Target, a DUF4102 domain-containing protein from Pseudomonas: MRVGCVCSLTTKTVEKIIRAGLAGMTNDGDGLYLKVGRSGGASWIFRYKIAGKSRDMGLGGSPEVSLAKAREKAAEARSRSAHQS

Starting nanobody (VHH): QVQLVESGGGLVQPGGSLRLSCAASGSTYEYSVMGWYRQAPGKQRELVAHIFLETMTLYADSVKGRFTISRDNAKNTVYLQMNSLKPEDTAVYYCNEYEGGFDPERLQRPEAARSWGQGTQVTVSS

The site spans the target's N-terminal segment from Met1 to Leu9, a helix bearing Thr13, Lys16, Ile17 and Ala20, and a loop and strand from Leu22 to Asn27, along with Tyr33 and Arg47. Residues are numbered sequentially along each chain, without an antibody scheme. All structures and binding effects are computed estimates, still untested by experiment. Each mutant carries one or two swaps in the binder and is compared with the incumbent, the best design up to that point.

## Mutant 1: Phe52Gln/Leu58His

In CDR2, Phe52 rests against the target's Ile17 and Thr26, and Leu58 against its Val3 and Cys5. If we introduce Phe52Gln/Leu58His, the prediction is much looser binding. The mutant cannot be placed reliably on the target. Both swaps put polar groups against largely nonpolar surfaces, a plausible cost that cannot be apportioned between them.

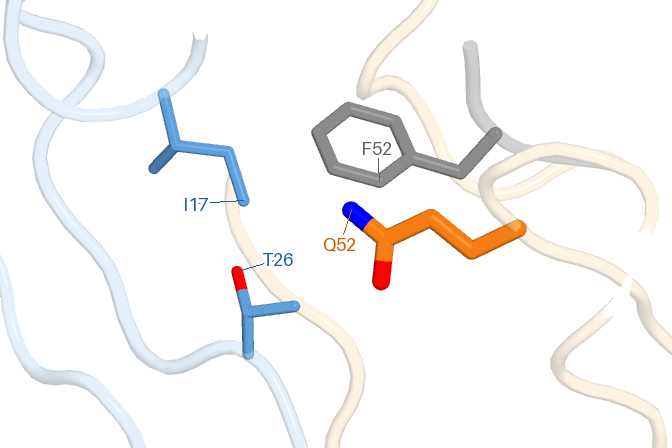
Phe52Gln beside the target's Ile17 and Thr26, with the old side chain gray, the new one orange and target residues blue. Here and below, any dashes link polar atoms that lie close in one sampled model; a bond that most other predictions lack is treated as absent in the text.

## Mutant 2: Asp103Phe

Asp103, in CDR3, forms a salt bridge with the target's Arg47 and both touches and hydrogen-bonds to its Tyr33. Here Asp103Phe sharply lowers predicted binding. No dependable binding mode emerges. A phenyl ring can neither pair with arginine's charge nor replace the hydrogen bond, which suggests that the carboxylate anchors this loop.

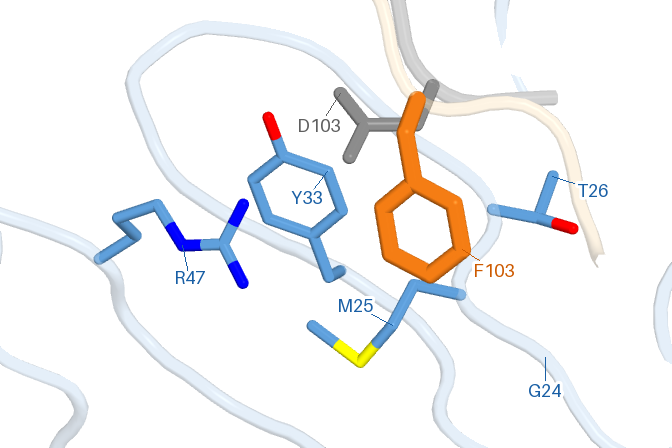
Asp103Phe, overlaid on the incumbent's pose, near the target's Met25, Tyr33 and Arg47.

## Mutant 3: Thr55Ile

Thr55, in CDR2, has no lasting contact with the target. Engineered into the incumbent, Thr55Ile is predicted to loosen binding. Isoleucine only grazes the target's Val6 and Thr13, so it may give up a solvent-friendly hydroxyl for little burial, though the contacts do not establish a cause.

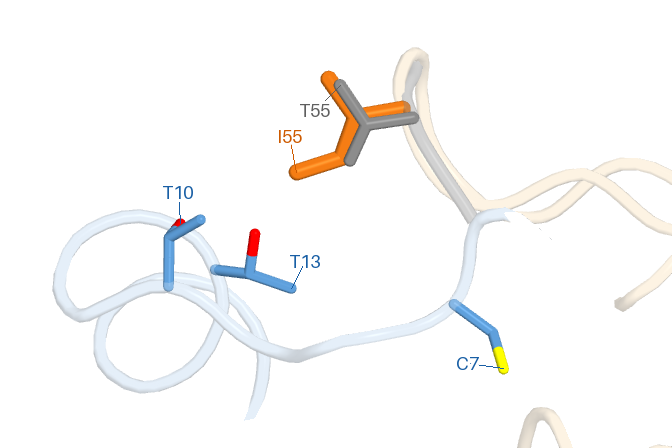
Thr55Ile near the target's Cys7, Thr10 and Thr13.

## Mutant 4: Met56Leu/Thr57Asp

In CDR2, Met56 lies against the target's Cys7, Leu9 and Thr26, while Thr57 makes a main-chain hydrogen bond with its Val6. The Met56Leu/Thr57Asp mutant's modelled grip is far looser than before.

Leu56 keeps the first two contacts but misses Thr26, and Asp57 retains the hydrogen bond. The binder's Asp61 gains a bond to the target's Gly4 backbone, while its Leu53 loses the target's Thr13. Leucine's shorter reach and aspartate's poor fit to strand geometry could each contribute.

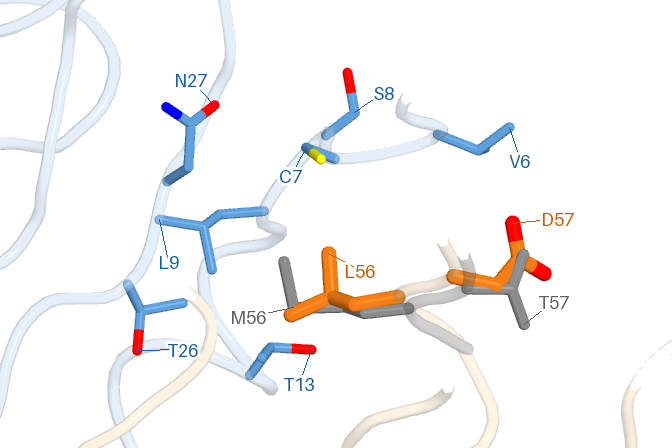
Met56Leu/Thr57Asp with the target's Val6, Cys7, Leu9 and Thr26.

## Mutant 5: Tyr31Asp/Thr57Ser

Tyr31, in CDR1, covers the target's Ala20 and Leu22, and Thr57 pairs with its Val6 backbone. The binder with Tyr31Asp/Thr57Ser is expected to bind less avidly than the incumbent. Ser57 keeps its hydrogen bond, but Asp31 reaches only Leu22. A small charged group probably covers this nonpolar patch poorly, although losing threonine's strand-favoring branch may also matter.

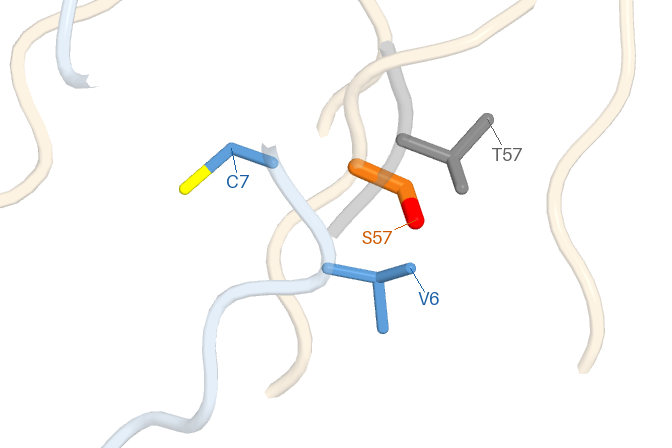
Thr57Ser alongside the target's Val6 and Cys7.

## Mutant 6: Tyr59Thr

Tyr59, in CDR2, makes a main-chain hydrogen bond with the target's Gly4. For Tyr59Thr, computed binding is stronger than the incumbent's, and the swap is carried forward.

The hydrogen bond persists, and the binder's Pro104 loses its contact with the target's Cys5, so the contacts do not explain the gain. Threonine suits extended strands and may steady the backbone pairing.

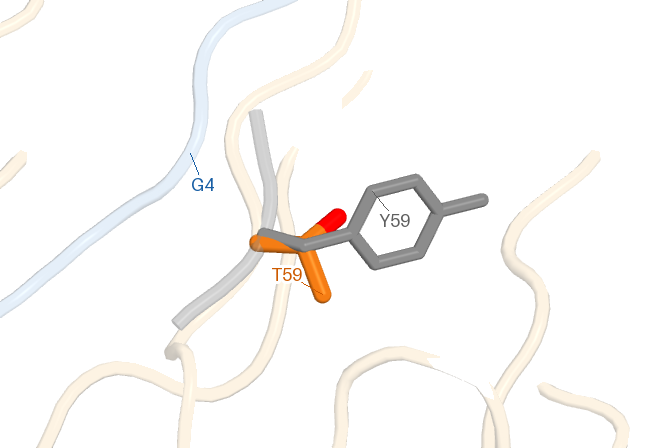
Tyr59Thr opposite the target's Gly4.

## Mutant 7: Phe102Ile

Phe102, in CDR3, sets its ring against the target's Cys5 and Cys7, and its backbone bonds to the target's Met25 and Asn27. If we introduce Phe102Ile, we see much looser predicted binding.

Of these contacts, only the Asn27 bond survives. The binder's Gly100 and Asp103 also lose hydrogen bonds, to the target's Met25 and Tyr33 respectively. The ring seems to seat the surrounding loop in a way that a smaller, branched side chain cannot.

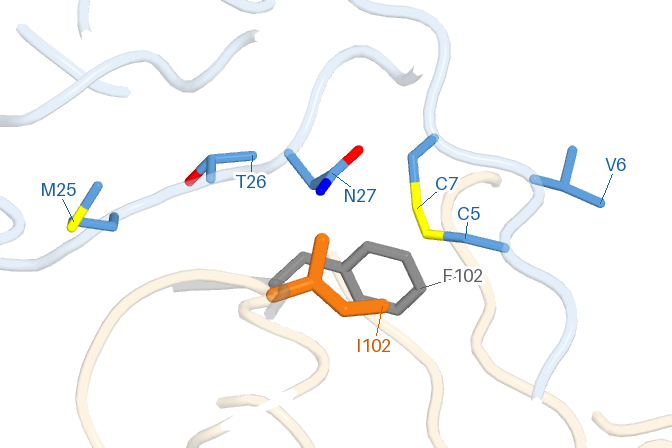
Phe102Ile among the target's Cys5, Cys7, Met25 and Asn27.

## Mutant 8: Tyr31Phe/Ala112Gly

In the incumbent, Tyr31 touches the target's Lys16, Ala20 and Leu22, whereas Ala112 in CDR3 has no consistent partner. Here Tyr31Phe/Ala112Gly keeps predicted binding about steady, and the incumbent stands. Phe31 meets the same residues and Gly112 stays clear of the target, suggesting that the tyrosine hydroxyl is dispensable.

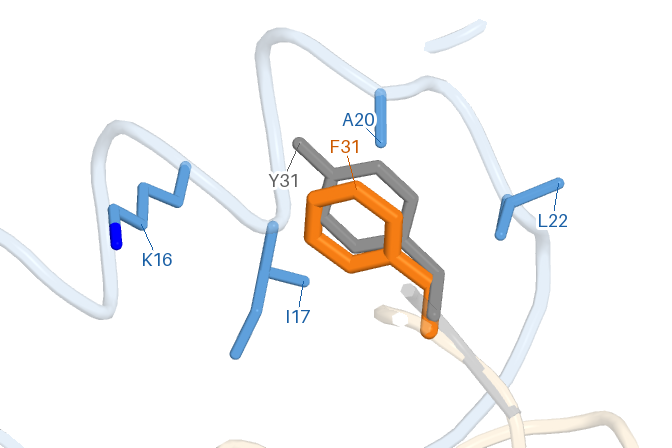
Tyr31Phe against the target's Lys16, Ala20 and Leu22.

## Mutant 9: Thr59Asp/Gly101Ile

Thr59 pairs with the target's Gly4 backbone, and Gly101 in CDR3 brushes its Met25 and Thr26. Engineered into the incumbent, Thr59Asp/Gly101Ile greatly loosens modelled binding. The binder's position becomes uncertain. Isoleucine may crowd the close approach that glycine allows, aspartate may unsettle the paired strand, or both.

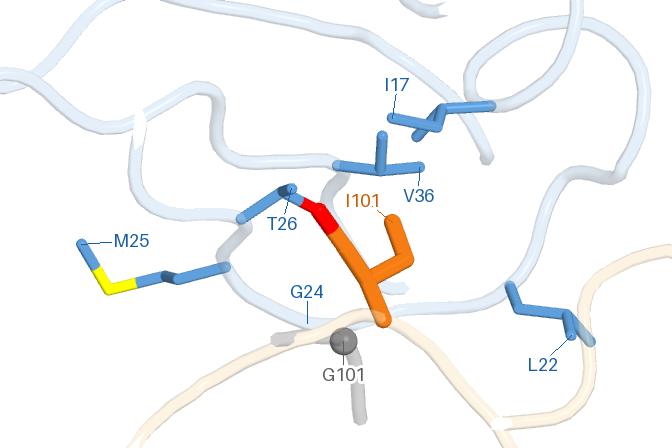
Gly101Ile near the target's Leu22, Gly24, Met25 and Thr26.

## Mutant 10: Thr28Ile/Tyr31Phe

In CDR1, Thr28 makes no stable target contact, while Tyr31 leans on the target's Lys16, Ala20 and Leu22. The Thr28Ile/Tyr31Phe mutant's predicted grip is about as tight as before, and neither swap is kept. Ile28 finds no partner and Phe31 reproduces tyrosine's contacts, consistent with an essentially unchanged interface.

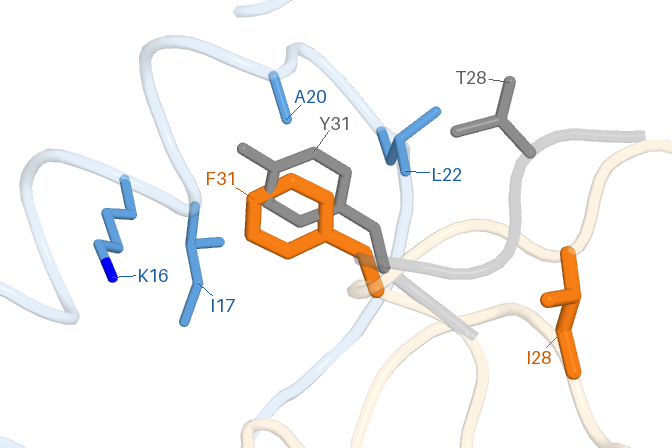
Thr28Ile/Tyr31Phe with the target's Lys16, Ile17, Ala20 and Leu22.

## Mutant 11: Val33Ile/Met56Phe

The binder's Val33, in CDR1, does not engage the target, and Met56 contacts the target's Cys7, Leu9 and Thr26. The binder with Val33Ile/Met56Phe is predicted to bind more avidly, and it becomes the incumbent.

Phe56 keeps methionine's partners and adds the target's Ser8, while Ile33 remains out of contact. In CDR3, Gly101 gains a main-chain bond to the target's Ala23, Asp103 meets its Met25, and Pro104 regains its Cys5. Meanwhile the binder's Tyr31, Phe52 and Leu53 lose the target's Lys16, Thr26 and Ile17, respectively. The broad ring may fill its site better, but Ile33 could also help by repositioning the loops from within.

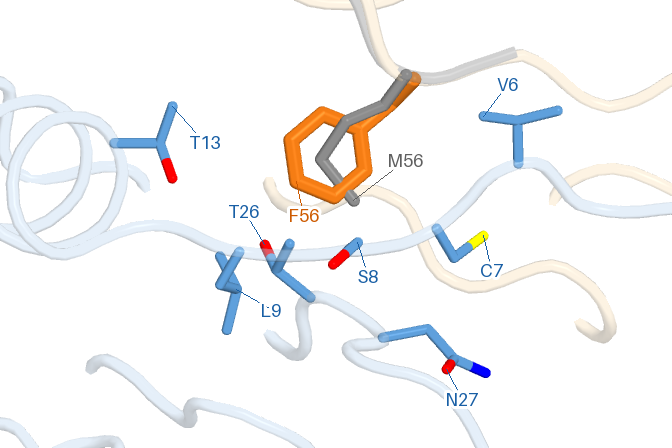
Met56Phe beside the target's Cys7, Ser8, Leu9 and Thr26.

## Mutant 12: Phe52Ile/Asp103Thr

Phe52 now contacts the target's Ile17 and Leu22, while Asp103 touches its Met25 and pairs with its Arg47. For Phe52Ile/Asp103Thr, computed binding is far weaker than the incumbent's. No credible complex is obtained. Threonine lacks the charge for the salt bridge, and isoleucine offers less surface than a ring; either could be responsible.

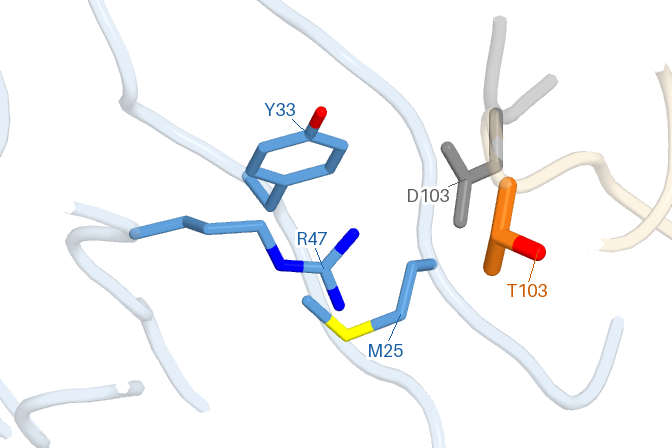
Asp103Thr, superposed on the incumbent's pose, with the target's Met25, Tyr33 and Arg47.

## Mutant 13: Thr28Ile/Tyr31Phe

This pair recurs in a binder that now carries Ile33 and Phe56. Thr28 still lacks a partner, and Tyr31 touches only the target's Ala20 and Leu22. If we introduce Thr28Ile/Tyr31Phe, the prediction is tighter binding, and both swaps are kept.

Phe31 reaches the target's Lys16 as well, and the binder's neighboring Glu30 forms a salt bridge with that lysine. Ile28 remains free, and the binder's Leu53 loses the target's Thr13. Since the pair was neutral earlier, its benefit seems to depend on context, perhaps by drawing CDR1 toward the lysine. Neither swap can be credited alone.

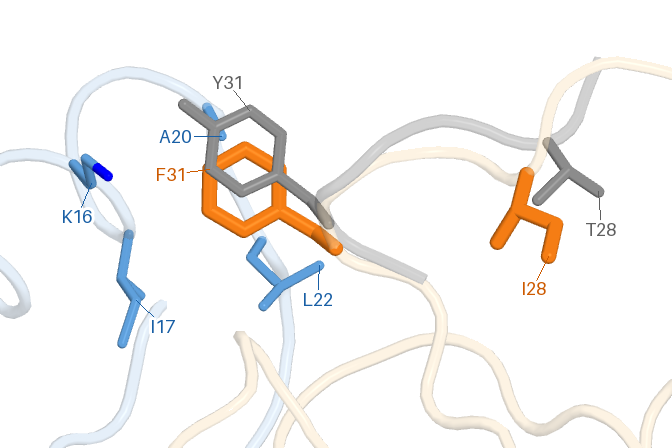
Thr28Ile/Tyr31Phe near the target's Lys16, Ala20 and Leu22.

## Mutant 14: Phe102Leu/Asp103Ile

Phe102 contacts the target's Cys5 and Cys7 and hydrogen-bonds through its backbone to the target's Met25, Thr26 and Asn27. Asp103 touches the target's Met25 and Tyr33 and pairs with its Arg47. Here Phe102Leu/Asp103Ile lowers predicted binding steeply. The mutant has no well-defined placement, probably because it removes both a ring and a charge that earlier single swaps showed to be sensitive.

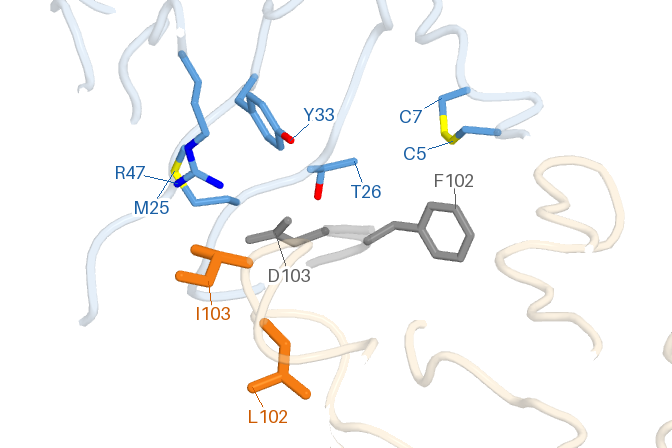
Phe102Leu/Asp103Ile, laid over the incumbent's pose, with the target's Cys5, Cys7, Tyr33 and Arg47.

## Mutant 15: Pro104Ser

Pro104, in CDR3, nestles against the target's Cys5 and Asn27. Engineered into the incumbent, Pro104Ser is expected to loosen binding. Ser104 makes a backbone hydrogen bond to Asn27 but gives up both packing contacts. That bond apparently does not repay the loss of proline's nonpolar surface and rigidity.

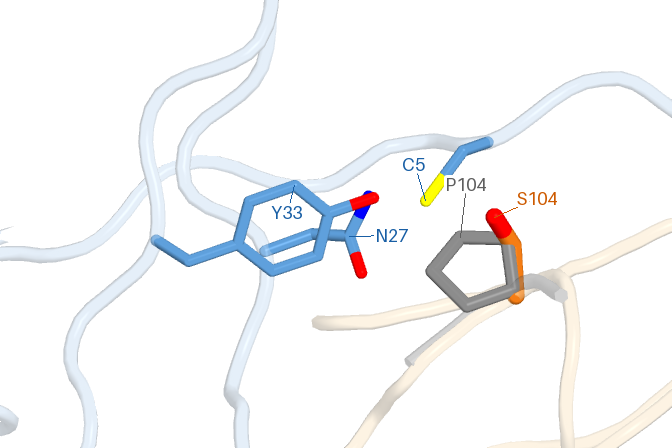
Pro104Ser beside the target's Cys5, Asn27 and Tyr33.

## Mutant 16: Gly100Trp

Gly100, in CDR3, only skims the target's Leu22 and Ala23. The Gly100Trp mutant's modelled grip is much looser than before. Its docking cannot be resolved with confidence. Sparse contact need not mean spare room: the indole may clash with the target, or the loop may need a conformation that favors glycine.

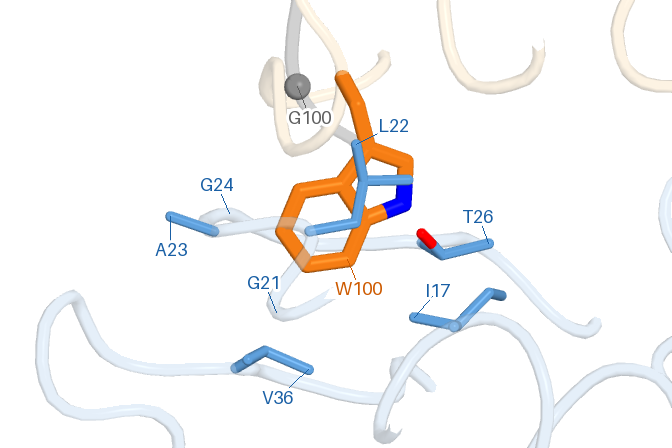
Gly100Trp, overlaid on the incumbent's pose, near the target's Leu22, Ala23 and Gly24.

## Mutant 17: Phe52Leu/Gly101Arg

Phe52 lies against the target's Ile17 and Leu22, and Gly101 bonds to its Ala23 backbone. The binder with Phe52Leu/Gly101Arg is predicted to bind far less avidly than the incumbent. No trustworthy arrangement is found. Arginine may be too bulky for this close backbone approach, and leucine may not replace the ring, but their effects are not separated.

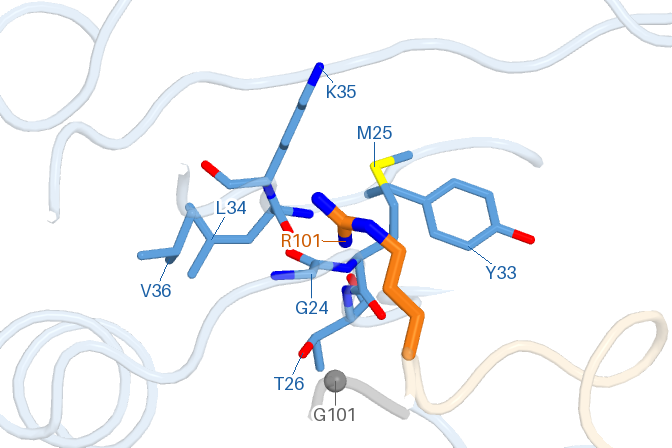
Gly101Arg, superposed on the incumbent's pose, near the target's Gly24, Met25, Thr26 and Tyr33.

## The final design and the target's preferences

The best design is mutant 13, which carries Thr28Ile/Tyr31Phe/Val33Ile/Met56Phe/Tyr59Thr. It has a confidently modelled interface and is predicted to bind far better than the starting nanobody.

Final sequence: QVQLVESGGGLVQPGGSLRLSCAASGSIYEFSIMGWYRQAPGKQRELVAHIFLETFTLTADSVKGRFTISRDNAKNTVYLQMNSLKPEDTAVYYCNEYEGGFDPERLQRPEAARSWGQGTQVTVSS

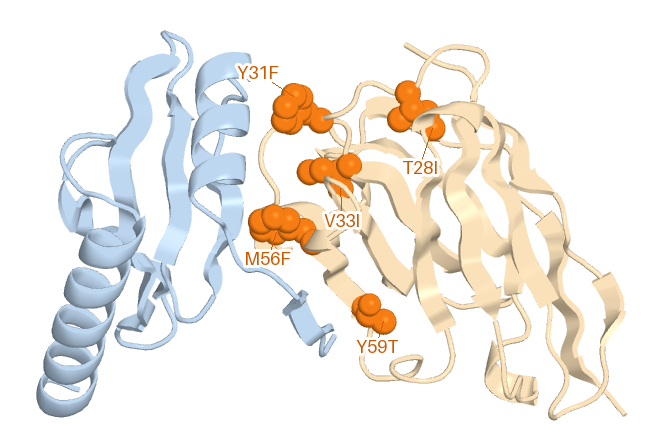
The final complex, with the target pale blue, the binder pale orange and side chains that differ from the start as orange spheres.

The predictions favor a binder that pairs with the target's backbone along two stretches. Binder residues 57, 59 and 61 bond to the target's Val6, Gly4 and Arg2, with threonine preferred to tyrosine at 59. Binder residues 101 and 102 bond to the target's Ala23 and Met25 to Asn27.

Around these bonds, the favored side chains are mostly aromatic: Phe102 over the target's Cys5 and Cys7, Phe56 over its Cys7 to Leu9 and Thr26, Phe52 against its Ile17 and Leu22, and a ring at 31 against its Lys16, Ala20 and Leu22. The binder's Leu58 and Pro104 add nonpolar packing. Acidic residues meet the target's positive charges, Asp103 and Glu105 at Arg47 and Glu30 at Lys16.

The predictions argue against removing the charge at binder position 103, replacing Phe102 with an aliphatic residue, exchanging Pro104 for serine, adding bulk at Gly100 or placing isoleucine at 55. They also favor leaving Phe52, Thr57, Leu58 and Gly101 alone, though these were changed only alongside other swaps.